# Substitutions in a minibinder against a bacterial carrier domain

A serine at the start of a helix, just after an aspartate, is the landmark of this site. The target is a bacterial carrier domain-containing protein, possibly just one domain of it, and the binder is a 93-residue helical minibinder.

Target sequence: MNDFERPIIEYISIMAAETGAAPVVRDTPLLEIGLLDSISLVKLVHFLEERFKISIPDTEIRAELFESPAKLASYVSRRAAQPA

Starting binder: NEEEAYEEEIEAIEKIVEEKEEMIFKGKPSLEEYMAILYQVLELFEEVKEEEEKVTPPAIKSLFRILRRQLLFFIILILYIIEKLKKRRRRRQ

This is the structural model for those sequences.
């Protein structure tokens, strides 16, 4: 688990617990298990922007980003590495 | 007052989103019904985007921005479901 994956998995697992769902792992199919609704996605993206000091443009938001914590972490790490 | 009117508008739109999400996650809509819901949510998204651009009080503008992002994510979820249903139709044919 890398520096981006761990905080993302921890946050999503807390969110899952609030709805009675099991903790997630890096390959959990987030969209398939019905964990994410529109408001939970707003909260998740806000968490990512604050935690990793990034700004995620609406034009880059696609379903593929949220397929698993690993995919989301991969996107976030690339976003954080980009020069200003 | 004006800020209360905007807040009531936002709450009304949030209730509409809740209704549509219930239809999607608890109902079993057809592909055609998913498309109709998508169109309705796209209309709301454009209306909220216009309101976000027009309003000047920063607090109200921020509320419309959050609502616009929520509607965007809802559109993304609906599109994902539609694509999955189209894949299942192709495989069965």
């Amino acid at each position: 688990m890398n520096d981006f994956e761990r905080p993302i998995i921890e946050y999503i697992s807390i969110m899952a617990a609030e709805t009675g769902a099991a903790p997630v792992v890096r390959d959990t199919p987030l969209l398939e298990i019905g964990l994410l609704d529109s408001i939970s996605l707003v909260k998740l993206v806000h968490f990512l922007e604050e935690r990793f000091k990034i700004s995620i443009p609406d034009t880059e938001i696609r379903a593929e980003l949220f397929e698993s914590p690993a995919k989301l972490a991969s996107y976030v790490s690339r976003r954080a590495a980009q020069p200003a | 007052n004006e800020e209360e009117a905007y807040e009531e508008e936002i709450e009304a739109i949030e209730k509409i989103v809740e209704e549509k999400e219930e239809m999607i996650f608890k109902g079993k809509p057809s592909l055609e019904e998913y498309m109709a819901i998508l169109y309705q949510v796209l209309e709301l998204f454009e209306e909220v985007k216009e309101e976000e651009e027009k309003v000047t009080p920063p607090a109200i503008k921020s509320l419309f921005r959050i609502l616009r992002r929520q509607l965007l994510f809802f559109i993304i979820l609906i599109l994902y479901i539609i694509e999955k249903l189209k894949k299942r139709r192709r495989r069965r044919q």

Every structure and binding outcome here is computed, with a model scoring the interface, and none is measured.

The serine is target Ser38. Binder positions 17 to 25 lie in helix 1, and positions 63 to 84 in helix 3. Substitutions are always in the binder. Each candidate is compared with the parent sequence, the best design so far.

## Glu21 to Asp

Binder Glu21 hydrogen-bonds to the side chain and backbone of target Ser38, close to the like-charged Asp37. Shortening it is predicted to weaken binding. Asp21 keeps only the side-chain bond, and binder Gln70 loses its own bond to the serine. Aspartate probably lacks the reach.

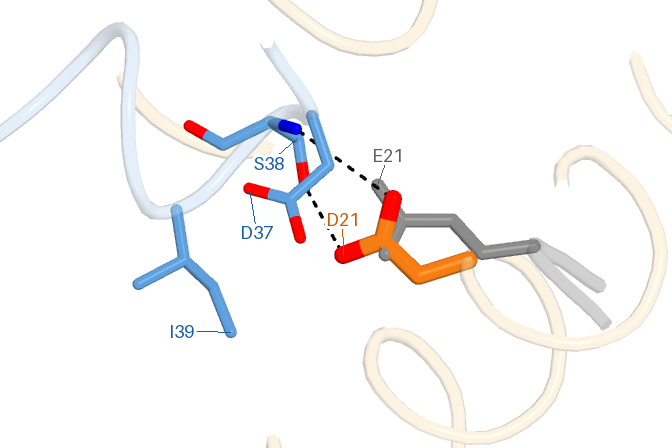
Glu21 to Asp beside target Asp37, Ser38 and Ile39, with the old side chain gray, the new one orange and target residues blue. Here and below, any dashes link polar atoms that lie close in one sampled model; the discussion ignores those that don't recur across predictions.

## Val17 to Glu, Glu21 to Asp, Gln70 to Asn, Tyr80 to Gln

Binder Val17 grazes target Ser38, Glu21 and Gln70 hydrogen-bond to it, and Tyr80 rests on target Leu31 and Ala63. The candidate ranks far worse, with no reliable pose. Shortening both of the serine's partners may contribute.

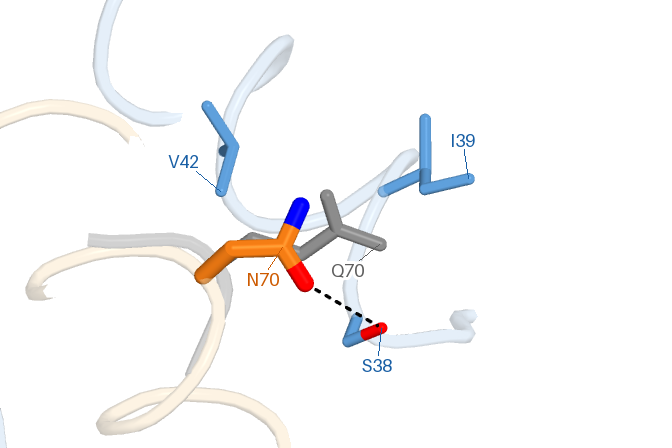
Gln70 to Asn near target Ser38, Ile39 and Val42.

## Glu21 to Val

Valine replaces the carboxylate that engages target Ser38. Predicted binding diminishes sharply, and the model cannot place the binder confidently. A hydrocarbon side chain accepts no hydrogen bonds, which likely outweighs any relief from repulsion by target Asp37.

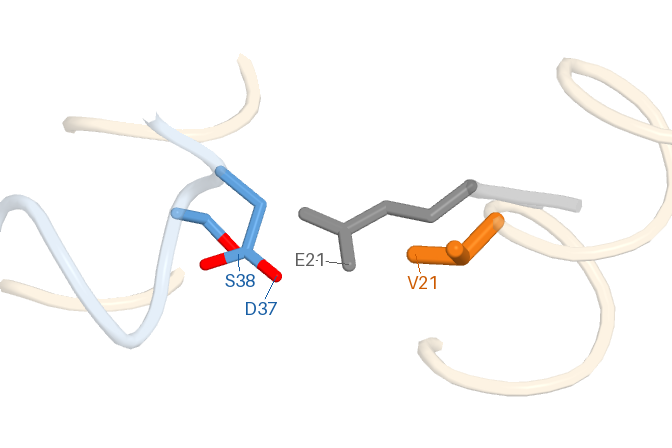
Glu21 to Val near target Asp37 and Ser38.

## Arg68 to Asp, Arg69 to Ala, Phe74 to Trp, Ile76 to Leu

Both binder arginines form salt bridges with target Asp58, and Arg69 also reaches Glu49 and the Ile56 backbone. Binder Phe74 brushes target Ser38, while Ile76 lies against target Ile61 and Ala63. This candidate is far inferior by the score, its pose uncertain. Trading positive charge for negative beside an acidic patch is a plausible cause.

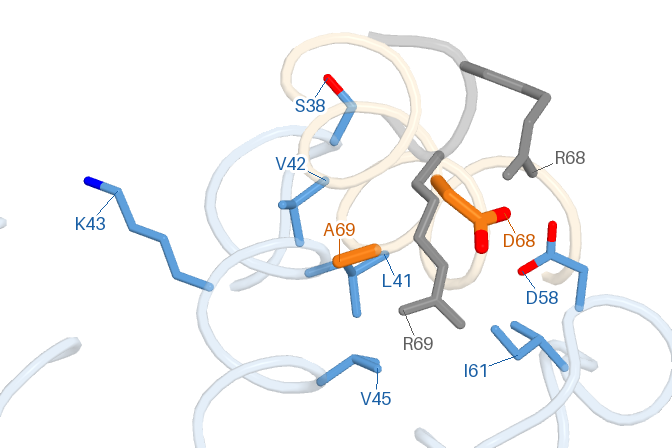
Arg69 to Ala and Arg68 to Asp, overlaid on the parent's pose, with target residues including Val45, Asp58 and Ile61.

## Phe73 to Gln

Binder Phe73 nestles among target Ser38, Leu41, Val42, Val45 and Ile61. Glutamine is predicted to weaken binding greatly, and no dependable pose emerges. Burying a polar amide against this largely hydrophobic surface is probably costly.

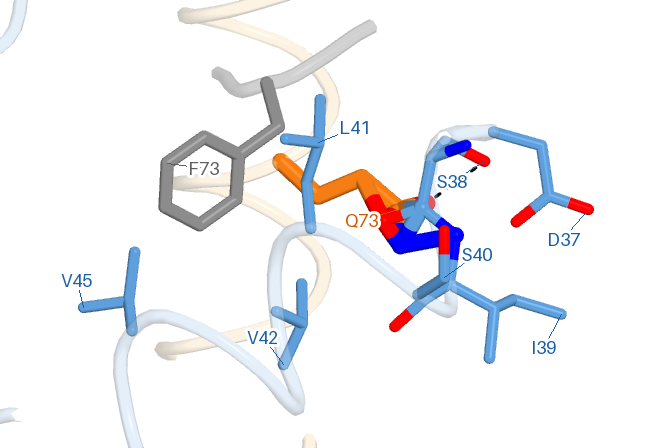
Phe73 to Gln near target Ser38, Leu41, Val42 and Val45.

## Arg68 to Leu

Binder Arg68 pairs with target Asp58. With leucine the design ranks far worse and has no settled placement. A nonpolar side chain may be a poor neighbor for that carboxylate.

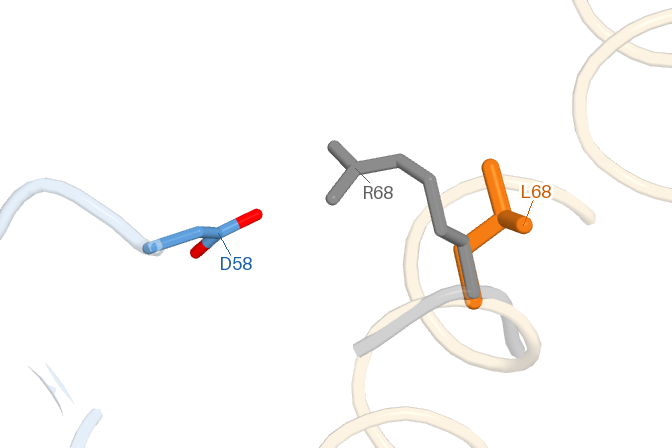
Arg68 to Leu beside target Asp58.

## Arg68 to Leu, Leu77 to Glu, Tyr80 to Trp, Lys84 to Arg

Binder Arg68 and Lys84 pair with target Asp58 and Glu32, respectively. Leu77 touches target Asp37 and Leu41, and Tyr80 covers target Leu31 and Ala63. Predicted binding diminishes steeply, leaving the pose unresolved. Leu68 alone does as much, so the other substitutions cannot be judged.

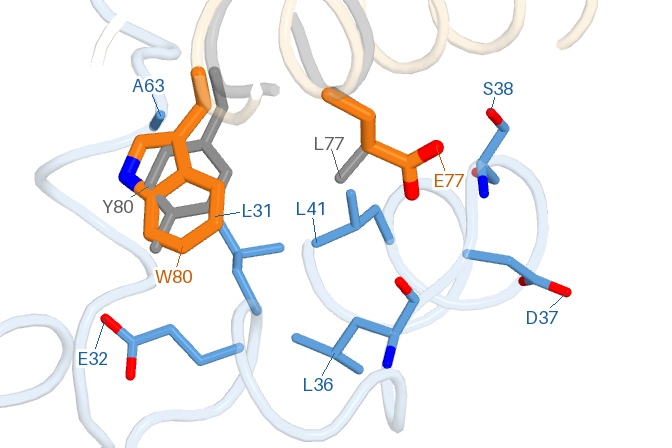
Leu77 to Glu and Tyr80 to Trp near target Leu31, Asp37, Leu41 and Ala63.

## Phe73 to Ile, Leu77 to Val

Binder Phe73 fills the hydrophobic patch, with Leu77 alongside on target Asp37 and Leu41. The smaller pair ranks about level with the parent sequence, which stays. Ile73 gives up target Val45 but finds Phe66, while Val77 only skims target Leu31 and Leu41. Binder Leu72 and Ile76 gain contacts as Gln70 and Tyr80 lose some. Position 73 apparently needs hydrophobicity more than an aromatic ring.

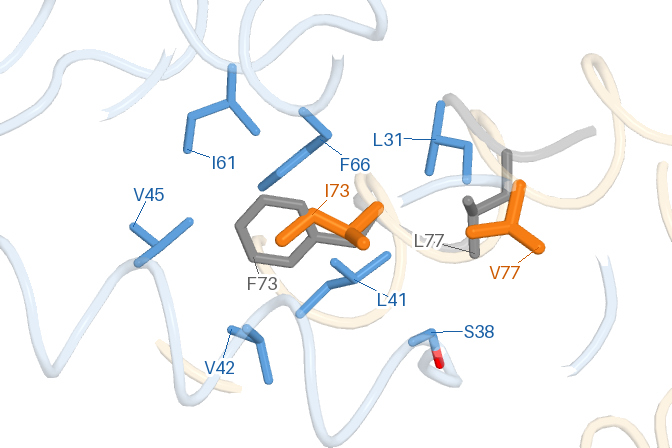
Phe73 to Ile and Leu77 to Val among target Leu31, Leu41, Val42, Ile61 and Phe66.

## Arg68 to His

Histidine replaces the arginine bridging to target Asp58. Predicted binding is essentially unchanged, and the parent keeps arginine. His68 hardly reaches the aspartate, so the salt bridge seems dispensable. Unlike leucine, histidine keeps the position polar, which may be enough.

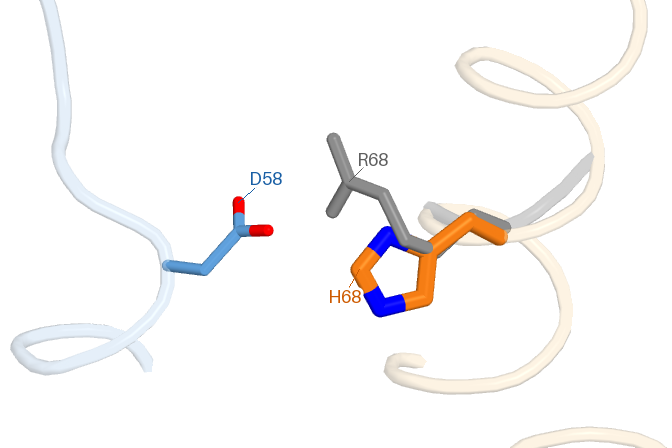
Arg68 to His beside target Asp58.

## Phe25 to Trp

Binder Phe25 leans on target Asp37. Tryptophan is predicted to strengthen binding and enters the parent sequence. It touches the same residue, so the contacts leave the gain unexplained, though the larger ring may cover the loop more fully.

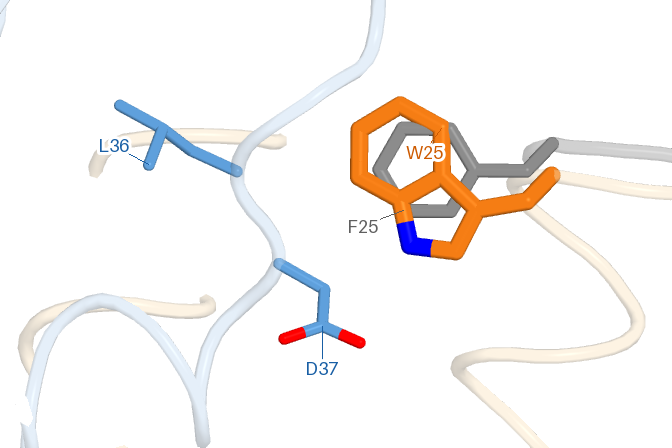
Phe25 to Trp near target Leu36 and Asp37.

## Leu77 to Ile, Lys84 to Gln

Binder Leu77 contacts target Asp37 and Leu41, while Lys84 now only grazes target Glu32. The candidate is comparable by the score and is not adopted. Ile77 keeps leucine's contacts and adds target Ser38, and Gln84 has no lasting partner. A similar hydrophobe and the loss of a marginal contact plausibly change little.

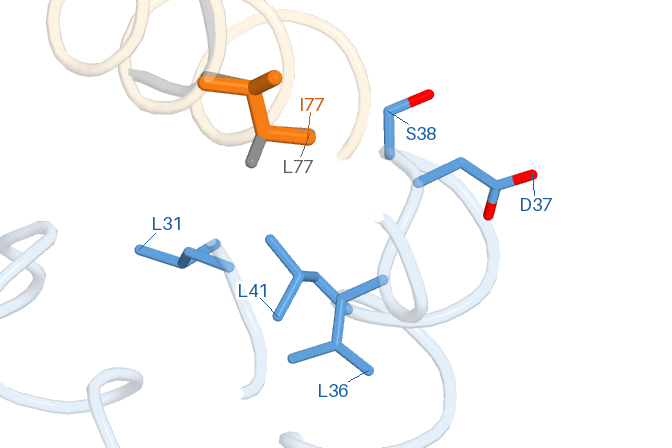
Leu77 to Ile near target Asp37, Ser38 and Leu41.

## Ile66 to Thr, Arg68 to Lys, Arg69 to Tyr, Lys84 to Ala

Binder Ile66 and Lys84 lightly touch target Val42 and Glu32, respectively, while the arginines face the acidic patch. This combination ranks far worse and yields no trustworthy pose. Losing Arg69's salt bridges to target Glu49 and Asp58 is a likely, though unisolated, cause.

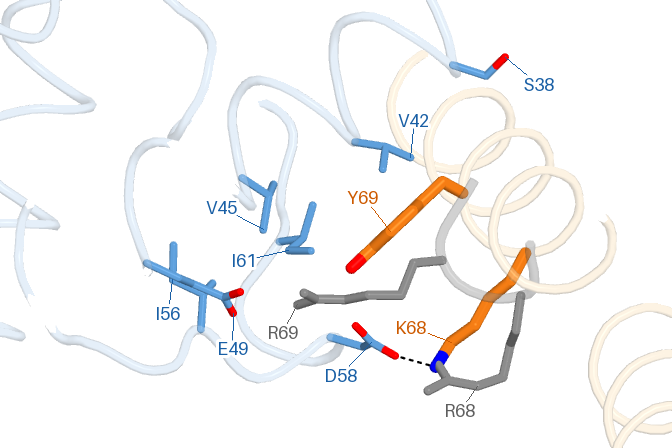
Arg69 to Tyr and Arg68 to Lys near target Glu49, Ile56 and Asp58.

## Glu21 to Arg, Arg69 to Met, Phe74 to Tyr, Leu77 to Met

Binder Glu21 and Phe74 meet target Ser38, Arg69 bridges target Glu49 and Asp58, and Leu77 touches target Asp37 and Leu41. Binding is predicted to weaken greatly, with no clear docking arrangement. The polar anchors at 21 and 69 change together, and either could be responsible.

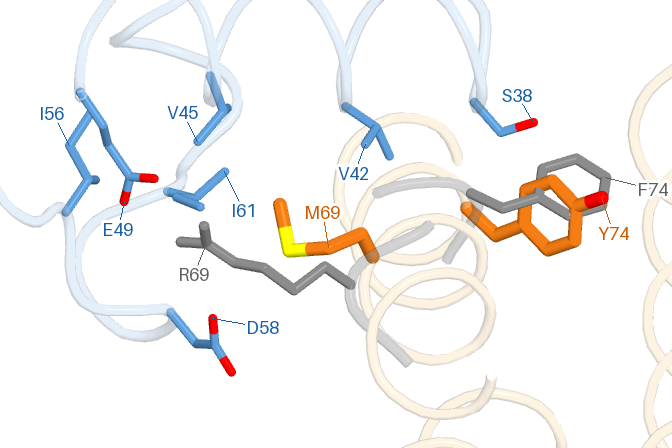
Arg69 to Met and Phe74 to Tyr near target Ser38, Glu49 and Asp58.

## Glu21 to Ser, Ile66 to Phe, Arg68 to Asn, Lys84 to Tyr

Binder Glu21 holds target Ser38 and Arg68 pairs with target Asp58, while Ile66 and Lys84 make glancing contacts. The result is far inferior by the score, and its pose is doubtful. Serine may be too short to stand in for glutamate, though the other substitutions could contribute.

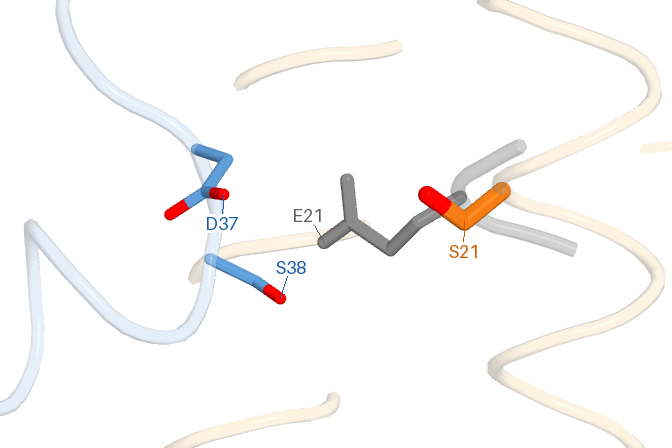
Glu21 to Ser near target Asp37 and Ser38.

## Glu21 to Ser, Gln70 to Val, Phe74 to Tyr, Tyr80 to Arg

Binder Glu21, Gln70 and Phe74 surround target Ser38, and Tyr80 sits on target Leu31 and Ala63. The candidate ranks far worse, without a convincing placement. Replacing both hydrogen-bond partners of the serine probably matters.

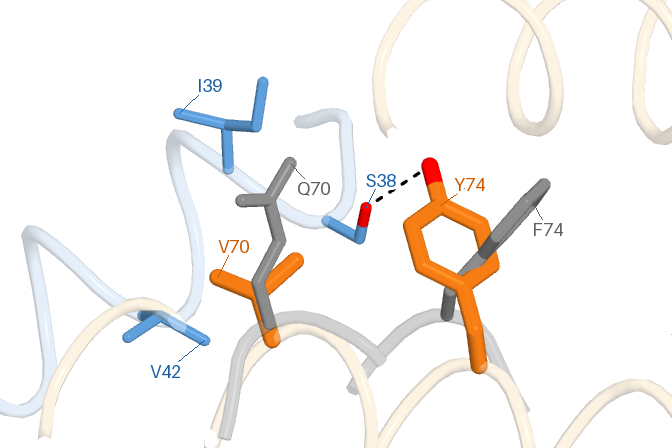
Gln70 to Val and Phe74 to Tyr near target Ser38, Ile39 and Val42.

## Glu21 to Asp, alongside Trp25

Binder Glu21 still bonds to target Ser38 in the Trp25 parent. Here aspartate is predicted to diminish binding severely, and the pose becomes unreliable. The direction matches the earlier result and again suggests that length matters, but the larger drop is unexplained.

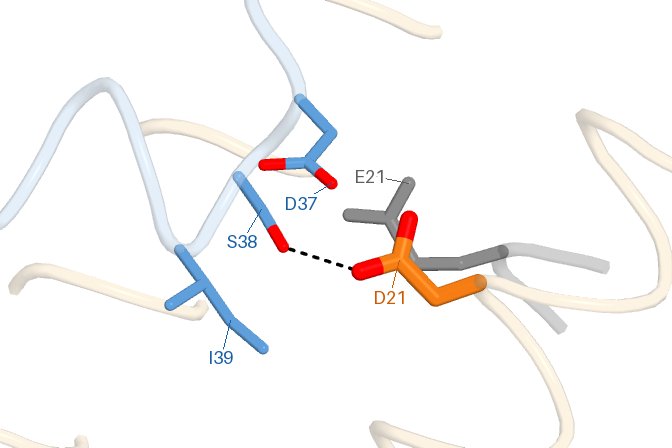
Glu21 to Asp near target Asp37, Ser38 and Ile39.

## Leu63 to Ala, Phe74 to Met, Leu77 to Ile, Tyr80 to Val

Binder Leu63 has no steady target partner. Phe74 touches target Ser38, Leu77 touches target Asp37 and Leu41, and Tyr80 touches target Leu31 and Ala63. Together the substitutions are predicted to boost binding, and all are carried forward.

Binder Ala63 stays off the interface, Met74 keeps target Ser38, Ile77 keeps Leu41, and Val80 meets Glu32. Binder Trp25 shifts from target Asp37 to Glu32, while Glu21 settles against Asp37 and Ser38. Less bulk may let the helices seat more closely, but no single substitution can be credited.

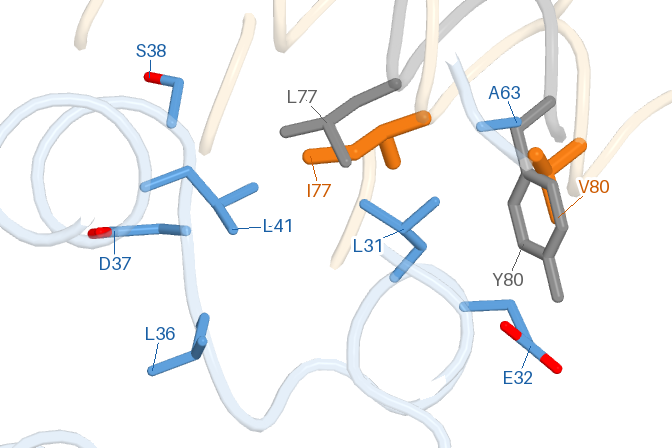
Leu77 to Ile and Tyr80 to Val near target Leu31, Glu32, Leu41 and Ala63.

## Arg68 to Lys, Leu71 to Ala

Binder Arg68 pairs with target Asp58, and Leu71 makes no consistent target contact. This candidate is superior by the score and becomes the parent sequence. Lys68 preserves the salt bridge, binder Ile76 gains target Arg62, and Gln70 lets go of target Val42. A small repositioning may help, but the two substitutions' effects cannot be separated.

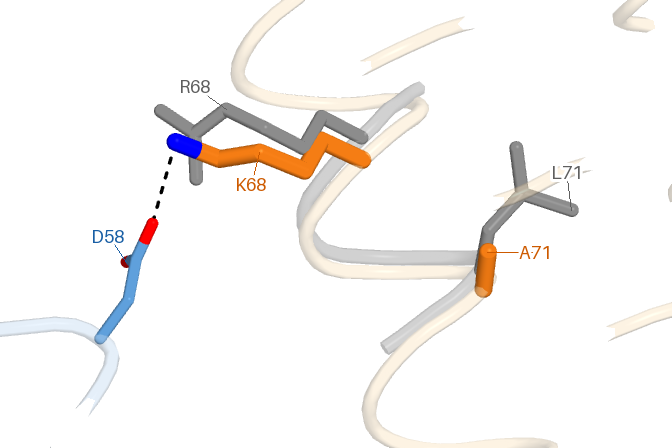
Arg68 to Lys and Leu71 to Ala, with target Asp58.

## The resulting design

That last candidate is the best overall. It ranks far better than the start and has a confidently predicted interface.

Final binder: NEEEAYEEEIEAIEKIVEEKEEMIWKGKPSLEEYMAILYQVLELFEEVKEEEEKVTPPAIKSAFRILKRQALFMIIIILVIIEKLKKRRRRRQ

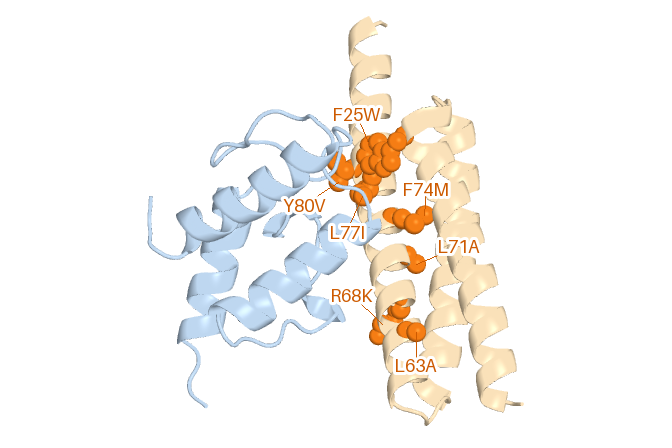
The final complex, with the target pale blue, the binder pale orange and side chains that differ from the start as orange spheres.

## What the target wants from a binder

The predictions favor a hydrophobic center with polar anchors on either side. Binder position 73 needs a sizable hydrophobe against target Leu41, Val42 and Ile61: phenylalanine, or isoleucine, which is tolerated alongside Val77. Leu72, Ile76 and Ile77 extend this nonpolar surface.

On one side, target Ser38 is best served by binder Glu21, long enough to reach its backbone, supported by Gln70. Nearby, the loop around target Glu32 suits tryptophan at 25 and accommodates Val80, Ile81 and Lys84. On the other side, binder Arg69 bridges target Glu49 and Asp58, and position 68 suits lysine or arginine and tolerates histidine.

The substitutions to avoid are aspartate or valine at 21, glutamine at 73 and leucine at 68. Every candidate replacing Arg69 or Gln70 also ranks far worse, so the predictions favor keeping both, although neither is tested alone.